# Fitting a minibinder to an IS30 family transposase

This site on an IS30 family transposase from Alphaproteobacteria poses a problem of mixed chemistry. Its largely helical surface sets greasy side chains among charged and polar ones, so a binder must cover the former without stranding the latter.

Target sequence: MARQPALCALVRQSLAMGHSPEQIAGRLALDQGRPVISPESIYRFIYHRSAQKDHWHRLLPRRKSRRGRLGRRGGSPASFIHHRLSLAHRPPEAHSRGEAGHWEADLMAFSRYGQYVLVLHERCSRLLLVDRLPNKTALAVLERLHRQMSRLPEAMRRSLTFDNGTEFALHYRLTEHLGLPTFFCDPHAPWQKGGIENAIGRLRRRLPRKADLATLAQLELVALVESYNTTPRKCLAFRTPHEIFSTIINRVAPQP

Starting binder, 64 residues: MTTIILRVYRNGDNVFVFITIVDEDGDIDNFFILLPLSELERFIRDIRELARERGAKLILSINR

All structures and binding outcomes here come from computation, not experiment. Each variant mutates the binder and is compared with the parent sequence, the best design so far.

## Arginine 7 to tyrosine, tyrosine 9 to glycine, arginine 64 to lysine

Problem: Arg7 forms a salt bridge with target Glu226, Tyr9 touches target His242, Glu243 and Ser246, and Arg64 lies near target Arg27. Is this a predicted gain-of-binding variant?

Solution: No, predicted binding falls sharply. Tyr7 rests against target Glu226 and His242, Lys64 still faces a like charge, and Gly9 makes no stable contact. Losing the ring and the salt bridge may both matter.

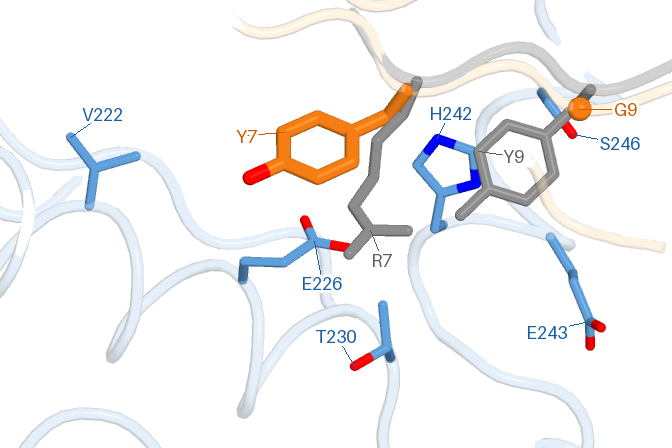
Arg7Tyr and Tyr9Gly near target Glu226 and His242, with old side chains gray, new ones orange and target residues blue. Only one of the repeated predictions is pictured each time, with dashes for its possible hydrogen bonds; only those that persist from model to model count as bonds in the text.

## Valine 22 to leucine, leucine 34 to isoleucine, arginine 64 to asparagine

Problem: Val22 touches target Gln218, Leu219 and Val222, Leu34 meets target Asn250 and Pro256, and Arg64 neighbors target Arg27. Does the modelled binder become less sticky?

Solution: Yes, much less sticky in the model. No reliable placement emerges, so contacts cannot identify the cause.

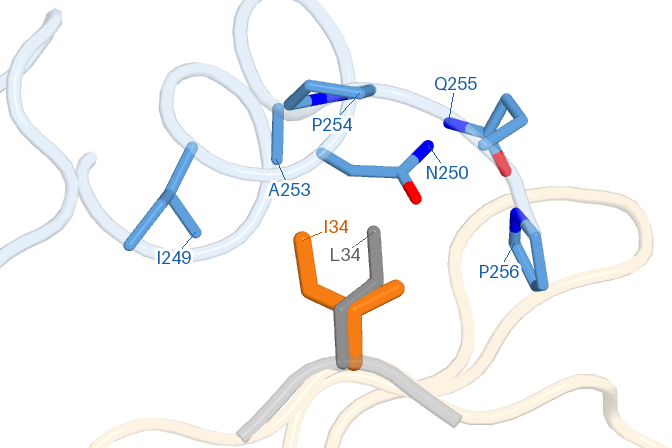
Leu34Ile near target Asn250 and Pro256.

## Proline 36 to valine

Problem: Pro36, on the third strand, rests against target Pro256. Is the predicted effect beneficial, detrimental or neutral?

Solution: Strongly detrimental, with no dependable binding pose predicted. Proline's rigid ring may hold this stretch of backbone in shape.

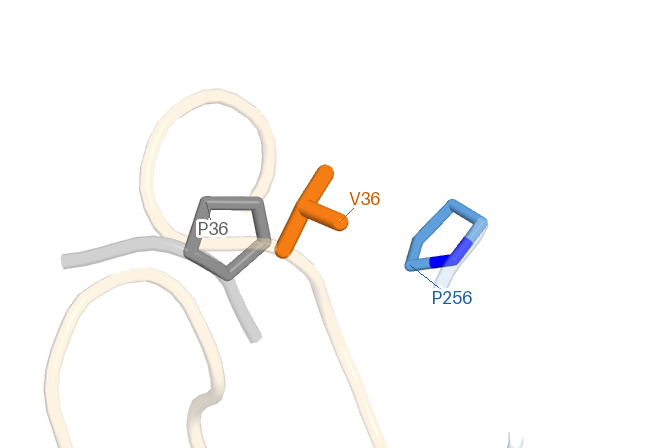
Pro36Val beside target Pro256.

## Asparagine 11 to valine, phenylalanine 31 to valine, leucine 34 to isoleucine

Problem: Asn11 hydrogen-bonds to target Asn250, Phe31 leans on target Arg151, and Leu34 covers target Asn250 and Pro256. What is the predicted outcome?

Solution: A large reduction in predicted binding, again with an uncertain pose. Ile34 appears in both failed triple variants that touch this position, which suggests a shape mismatch without isolating it.

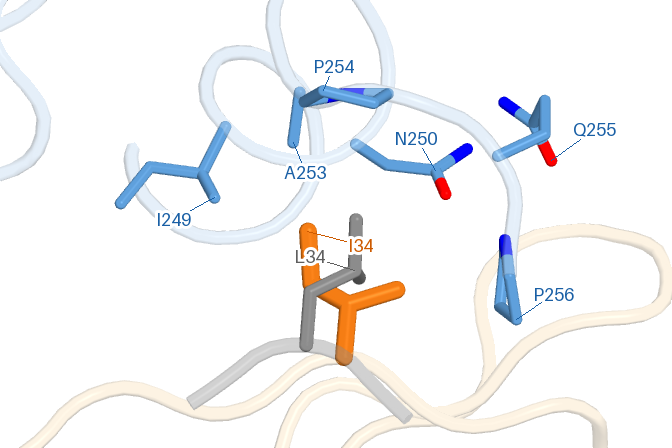
Leu34Ile among target Ile249, Asn250 and Pro256.

## Leucine 34 to serine

Problem: Leu34 supplies nonpolar bulk against target Asn250 and Pro256. Should we expect a gain of binding?

Solution: No, a heavy loss is predicted. Ser34 hydrogen-bonds to target Asn250 but gives up the packing, while binder Asn14 loses its bonds to target Asn250 and Gln255. A small hydroxyl apparently cannot replace leucine's fit.

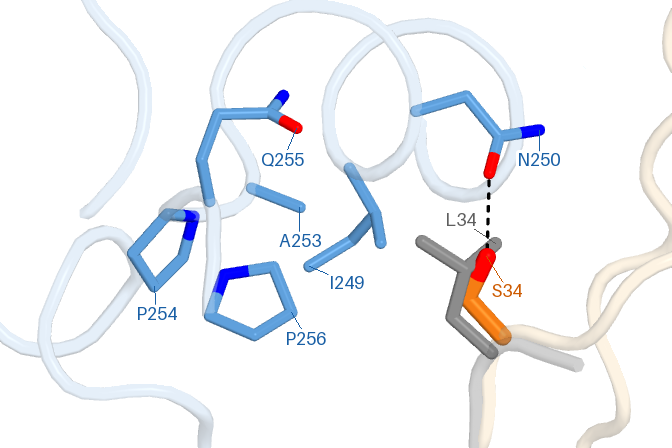
Leu34Ser near target Asn250 and Pro256.

## Phenylalanine 16 to tyrosine, leucine 34 to tryptophan, proline 36 to arginine

Problem: Phe16 lies against target Phe245, Ser246 and Ile249, while Leu34 and Pro36 share target Pro256. Is the binder predicted to become less sticky?

Solution: Yes, far less sticky in the model, which finds no convincing arrangement. Three larger side chains may crowd this end of the site, and the proline is gone too.

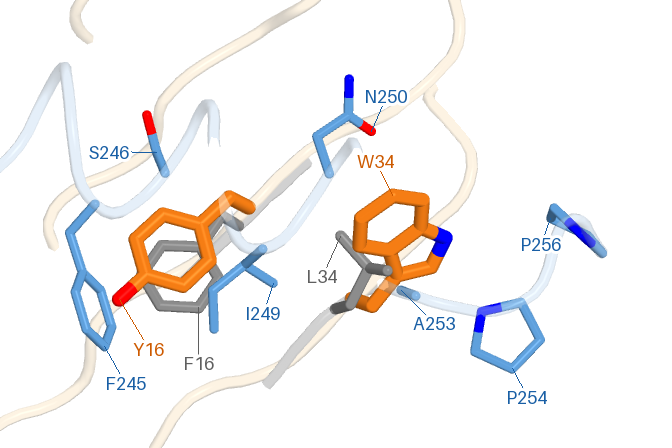
Leu34Trp and Phe16Tyr near target Phe245, Ile249 and Pro256.

## Isoleucine 5 to tryptophan, arginine 7 to histidine, phenylalanine 31 to glutamine

Problem: Ile5 grazes target Leu219, Val222 and Glu226, Arg7 pairs with target Glu226, and Phe31 touches target Arg151. Which label fits the prediction: beneficial, detrimental or neutral?

Solution: Neutral. Trp5 packs against the three residues isoleucine only brushes, His7 hydrogen-bonds to target Glu226 and touches target His242, and Gln31 lets go. Gains may offset losses.

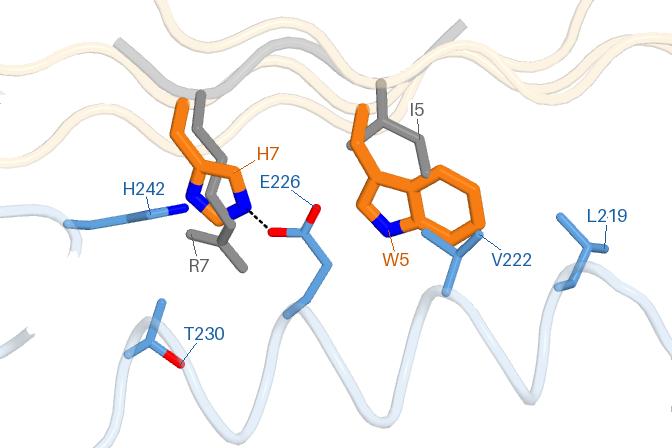
Ile5Trp and Arg7His near target Val222, Glu226 and His242.

## Arginine 7 to valine, isoleucine 44 to valine, serine 61 to arginine

Problem: Arg7 holds target Glu226, whereas helical Ile44 and fourth-strand Ser61 have no lasting target contact. What happens to predicted binding?

Solution: It improves, and this variant becomes the parent sequence. Arg61 takes over the salt bridge to target Glu226, Val7 packs against target His242, and Val44 stays off the interface. Supplying the charge from another strand may free position 7 for nonpolar contact, though no mutation is tested alone.

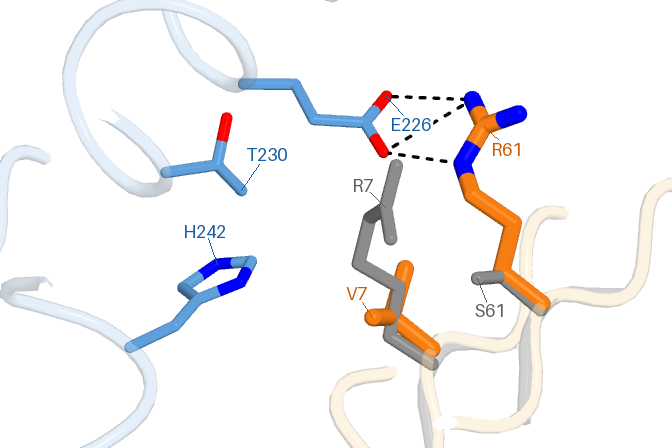
Arg7Val and Ser61Arg near target Glu226 and His242.

## Aspartate 23 to lysine

Problem: Asp23 ends the second strand with a backbone hydrogen bond to target Gln218. Does this count as a computed gain of binding?

Solution: Yes, predicted binding rises, and Lys23 joins the parent sequence. Lysine itself only skims target Gln218, but binder Glu24 now packs against that residue and hydrogen-bonds to the backbone of target Gln218 and Leu219. Easing repulsion within this acidic turn may help it settle.

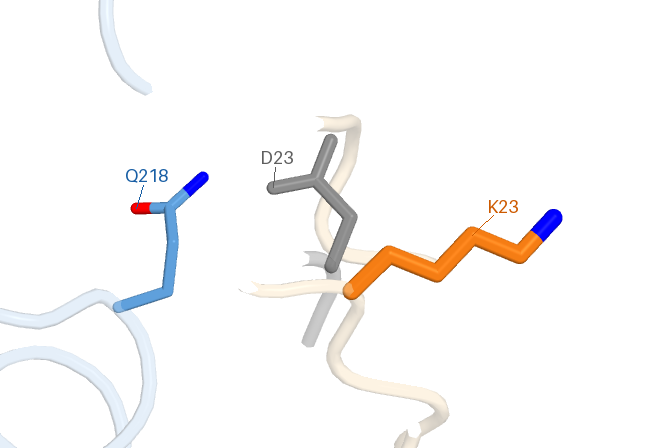
Asp23Lys beside target Gln218.

## Asparagine 11 to glutamine, glycine 26 to leucine, leucine 34 to tyrosine

Problem: Asn11 touches target Asn250, Gly26's backbone bonds to target Gln218, and Leu34 meets target Asn250 and Pro256. Does predicted stickiness drop?

Solution: Yes, the modelled binder is less sticky. Gln11 bonds to target Ser246, Leu26 touches target Arg132, and Tyr34 bonds to target Asn250 but leaves target Pro256. Binder Asn14 loses its contacts, suggesting that this end is unsettled.

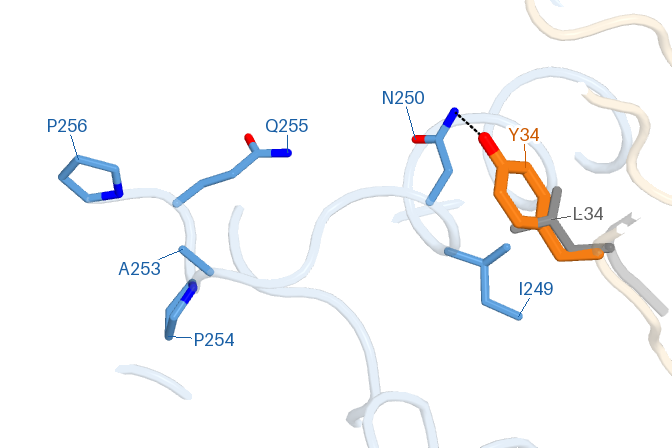
Leu34Tyr near target Asn250 and Pro256.

## Tyrosine 9 to leucine, phenylalanine 18 to histidine, lysine 23 to tyrosine

Problem: Tyr9 hydrogen-bonds to target His242, Phe18 packs against target Leu127, His242 and Phe245, and Lys23 skims target Gln218. Is the forecast beneficial, detrimental or neutral?

Solution: Detrimental in the model, and the binder shifts. Leu9 lacks the hydrogen bond, His18 trades packing for a bond to target His242, and Tyr23 reaches target Lys53 and Trp56. These new contacts seem poor compensation for the lost nonpolar ones.

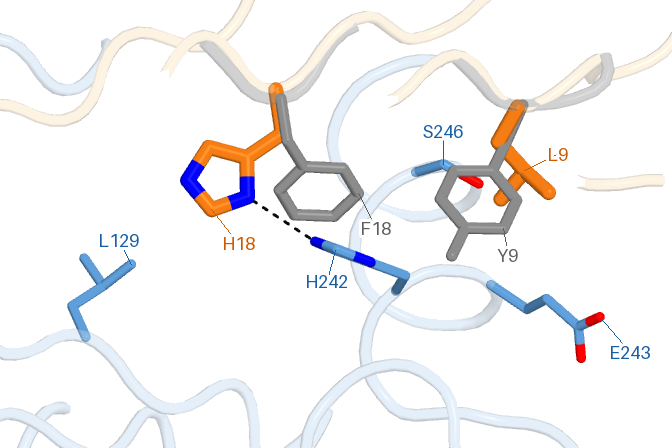
Tyr9Leu and Phe18His near target His242 and Glu243, with the old binder laid onto the new pose.

## Phenylalanine 18 to histidine, isoleucine 28 to valine, phenylalanine 32 to leucine

Problem: Phe18 and Phe32 share target Phe245, Phe32 also reaches target Leu129, Arg151, Leu152 and Pro153, and Ile28 touches target Gln218 and Val222. What is the computed result?

Solution: A steep reduction in predicted binding. His18 only hydrogen-bonds to target His242, Leu32 gains target Leu127 but loses Arg151 and Pro153, and Val28 adds backbone bonds to target Asp131 and Gln148. Removing two phenyl rings probably leaves the greasy patch poorly filled.

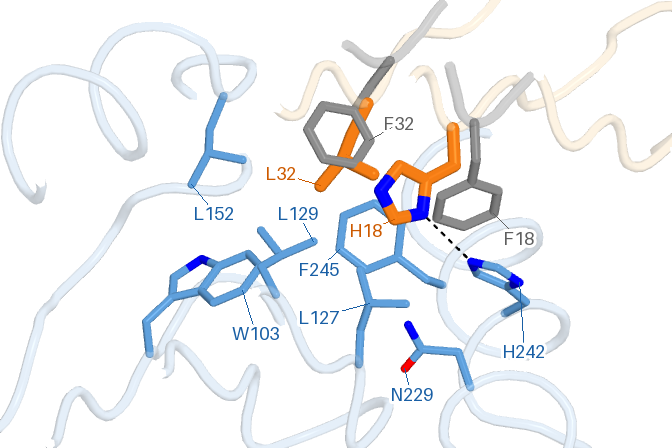
Phe32Leu and Phe18His near target Leu127, Leu129 and Phe245.

## Asparagine 11 to aspartate, phenylalanine 18 to histidine, lysine 23 to tyrosine

Problem: Asn11 rests on target Asn250, Phe18 covers target Leu127, His242 and Phe245, and Lys23 brushes target Gln218. Is a gain of binding predicted?

Solution: No, a large loss is. Asp11 bonds to target Asn250, and the binder shifts, with Tyr23 against target Lys53. His18 keeps only target His242, again suggesting that a polar ring suits this patch poorly.

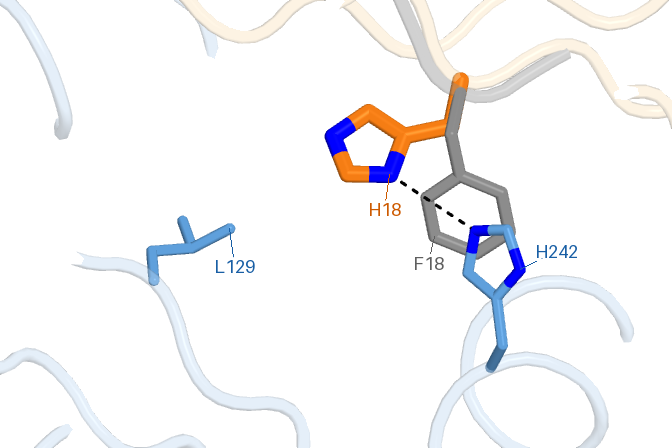
Phe18His near target Leu129 and His242, with the old binder laid onto the new pose.

## Glycine 26 to threonine

Problem: Gly26 opens the third strand and bonds to target Gln218 through its backbone. Is the modelled binder less sticky?

Solution: No, it is predicted to be about equally sticky, and glycine stays. Thr26 keeps the bond, which needs no side chain. Binder Glu24 loses contacts while binder Ile28 gains target Asp131 and Leu221, perhaps an even trade.

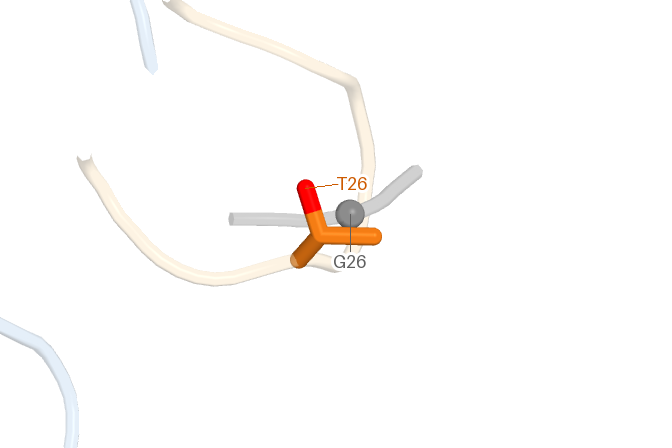
Gly26Thr, with no target residue close enough to draw.

## Threonine 3 to valine, valine 7 to leucine, phenylalanine 18 to isoleucine

Problem: Thr3 touches target Leu219, Val7 meets target His242, and Phe18 spans target Leu127, His242 and Phe245. Are these mutations computed to be beneficial, detrimental or neutral?

Solution: Markedly detrimental to predicted binding. Val3 keeps its contact and Leu7 adds target Glu226, but Ile18 reaches only target His242, and binder Tyr9 loses its hydrogen bond. Position 18 may need phenylalanine's reach as well as its greasiness.

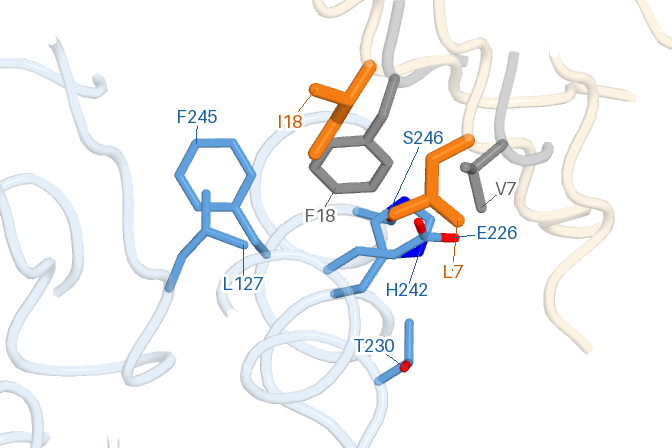
Phe18Ile and Val7Leu near target Leu127, His242 and Phe245.

## Lysine 23 to glutamate, aspartate 27 to glutamate, phenylalanine 31 to tyrosine

Problem: Lys23 grazes target Gln218, Asp27 pairs with target Arg144 and Arg147, and Phe31 leans on target Arg151. How does predicted binding respond?

Solution: There is no meaningful shift, so the parent sequence stands. Glu27 keeps both salt bridges, and the other two contacts persist. That Glu23 is tolerated here suggests charge alone does not explain the earlier gain from Lys23.

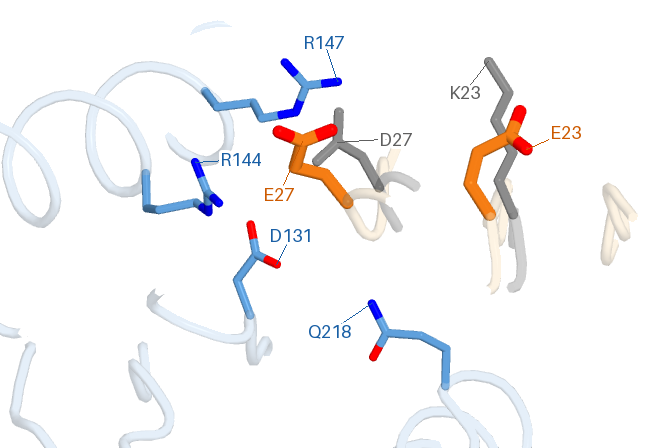
Asp27Glu and Lys23Glu near target Arg144, Arg147 and Gln218.

## Valine 22 to histidine

Problem: Val22 nestles against target Gln218, Leu219 and Val222. Should this be considered a predicted gain-of-binding variant?

Solution: No, predicted binding drops greatly. His22 touches the same residues, but binder Glu24 loses its hold, and binder Asp27 approaches the like-charged target Asp131. A larger, polar ring probably fits this mostly nonpolar spot badly.

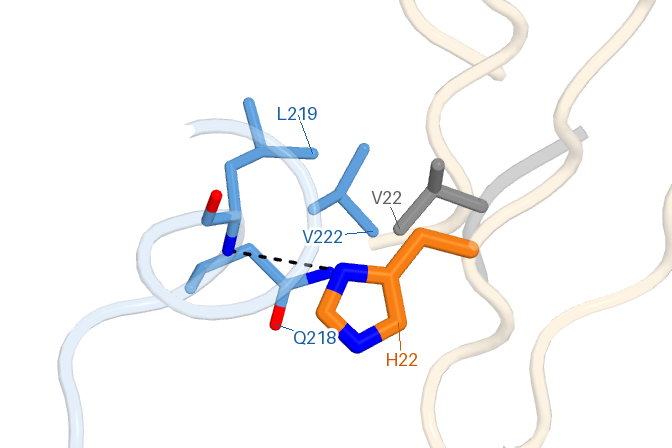
Val22His against target Gln218, Leu219 and Val222.

## Phenylalanine 31 to isoleucine

Problem: Phe31 lies against target Arg151. Do we expect a less sticky binder?

Solution: No, predicted stickiness is about equal, and phenylalanine stays. Ile31 hardly reaches target Arg151, so this contact seems to contribute little.

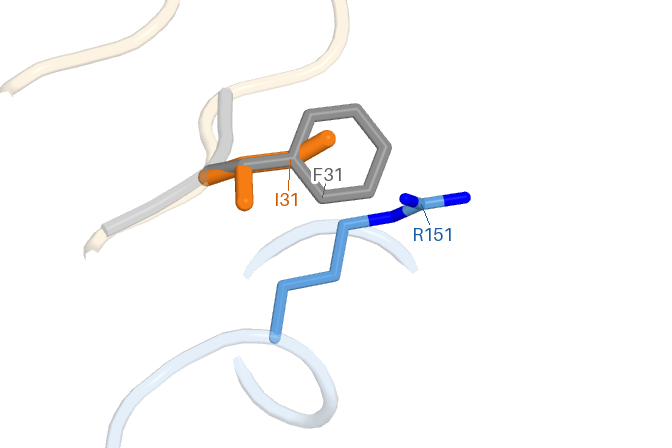
Phe31Ile beside target Arg151.

## What this target asks of a binder

The best design carries arginine 7 to valine, aspartate 23 to lysine, isoleucine 44 to valine and serine 61 to arginine. Its predicted binding is far better than the starting binder's, with a confidently modelled interface.

Final sequence: MTTIILVVYRNGDNVFVFITIVKEDGDIDNFFILLPLSELERFVRDIRELARERGAKLILRINR

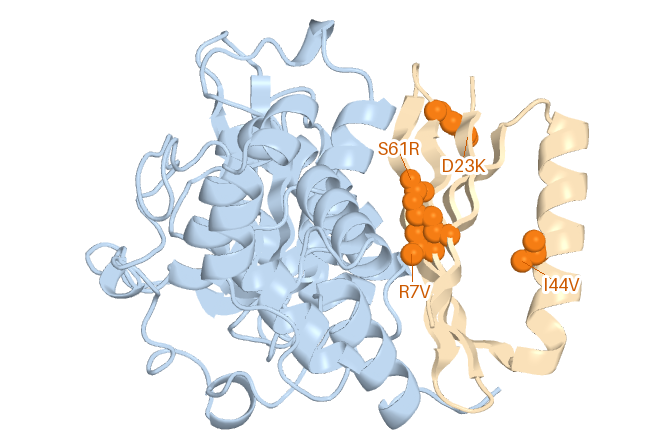
The final complex, with the target pale blue, the binder pale orange and changed side chains as orange spheres.

The predictions favor a nonpolar face of binder strands. Phe16, Phe18 and Phe32 surround target Phe245, and Tyr9 bonds to target His242, although these rings change only alongside other mutations. Single mutations support keeping compact Val22 against target Leu219 and Val222, and Leu34 and Pro36 against target Pro256.

Around that face, the predictions favor matched charges: binder Arg61 for target Glu226, with Val7 nearby, and acidic binder residues 27 and 29 for target Arg144, Arg147 and Arg151. Lysine is preferred to aspartate at binder position 23, while positions 26 and 31 allow some variation.

The models argue against histidine at 22, serine at 34, valine at 36 and, less conclusively, replacing Phe18. Above all, avoid trading well-fitted nonpolar packing for a lone hydrogen bond.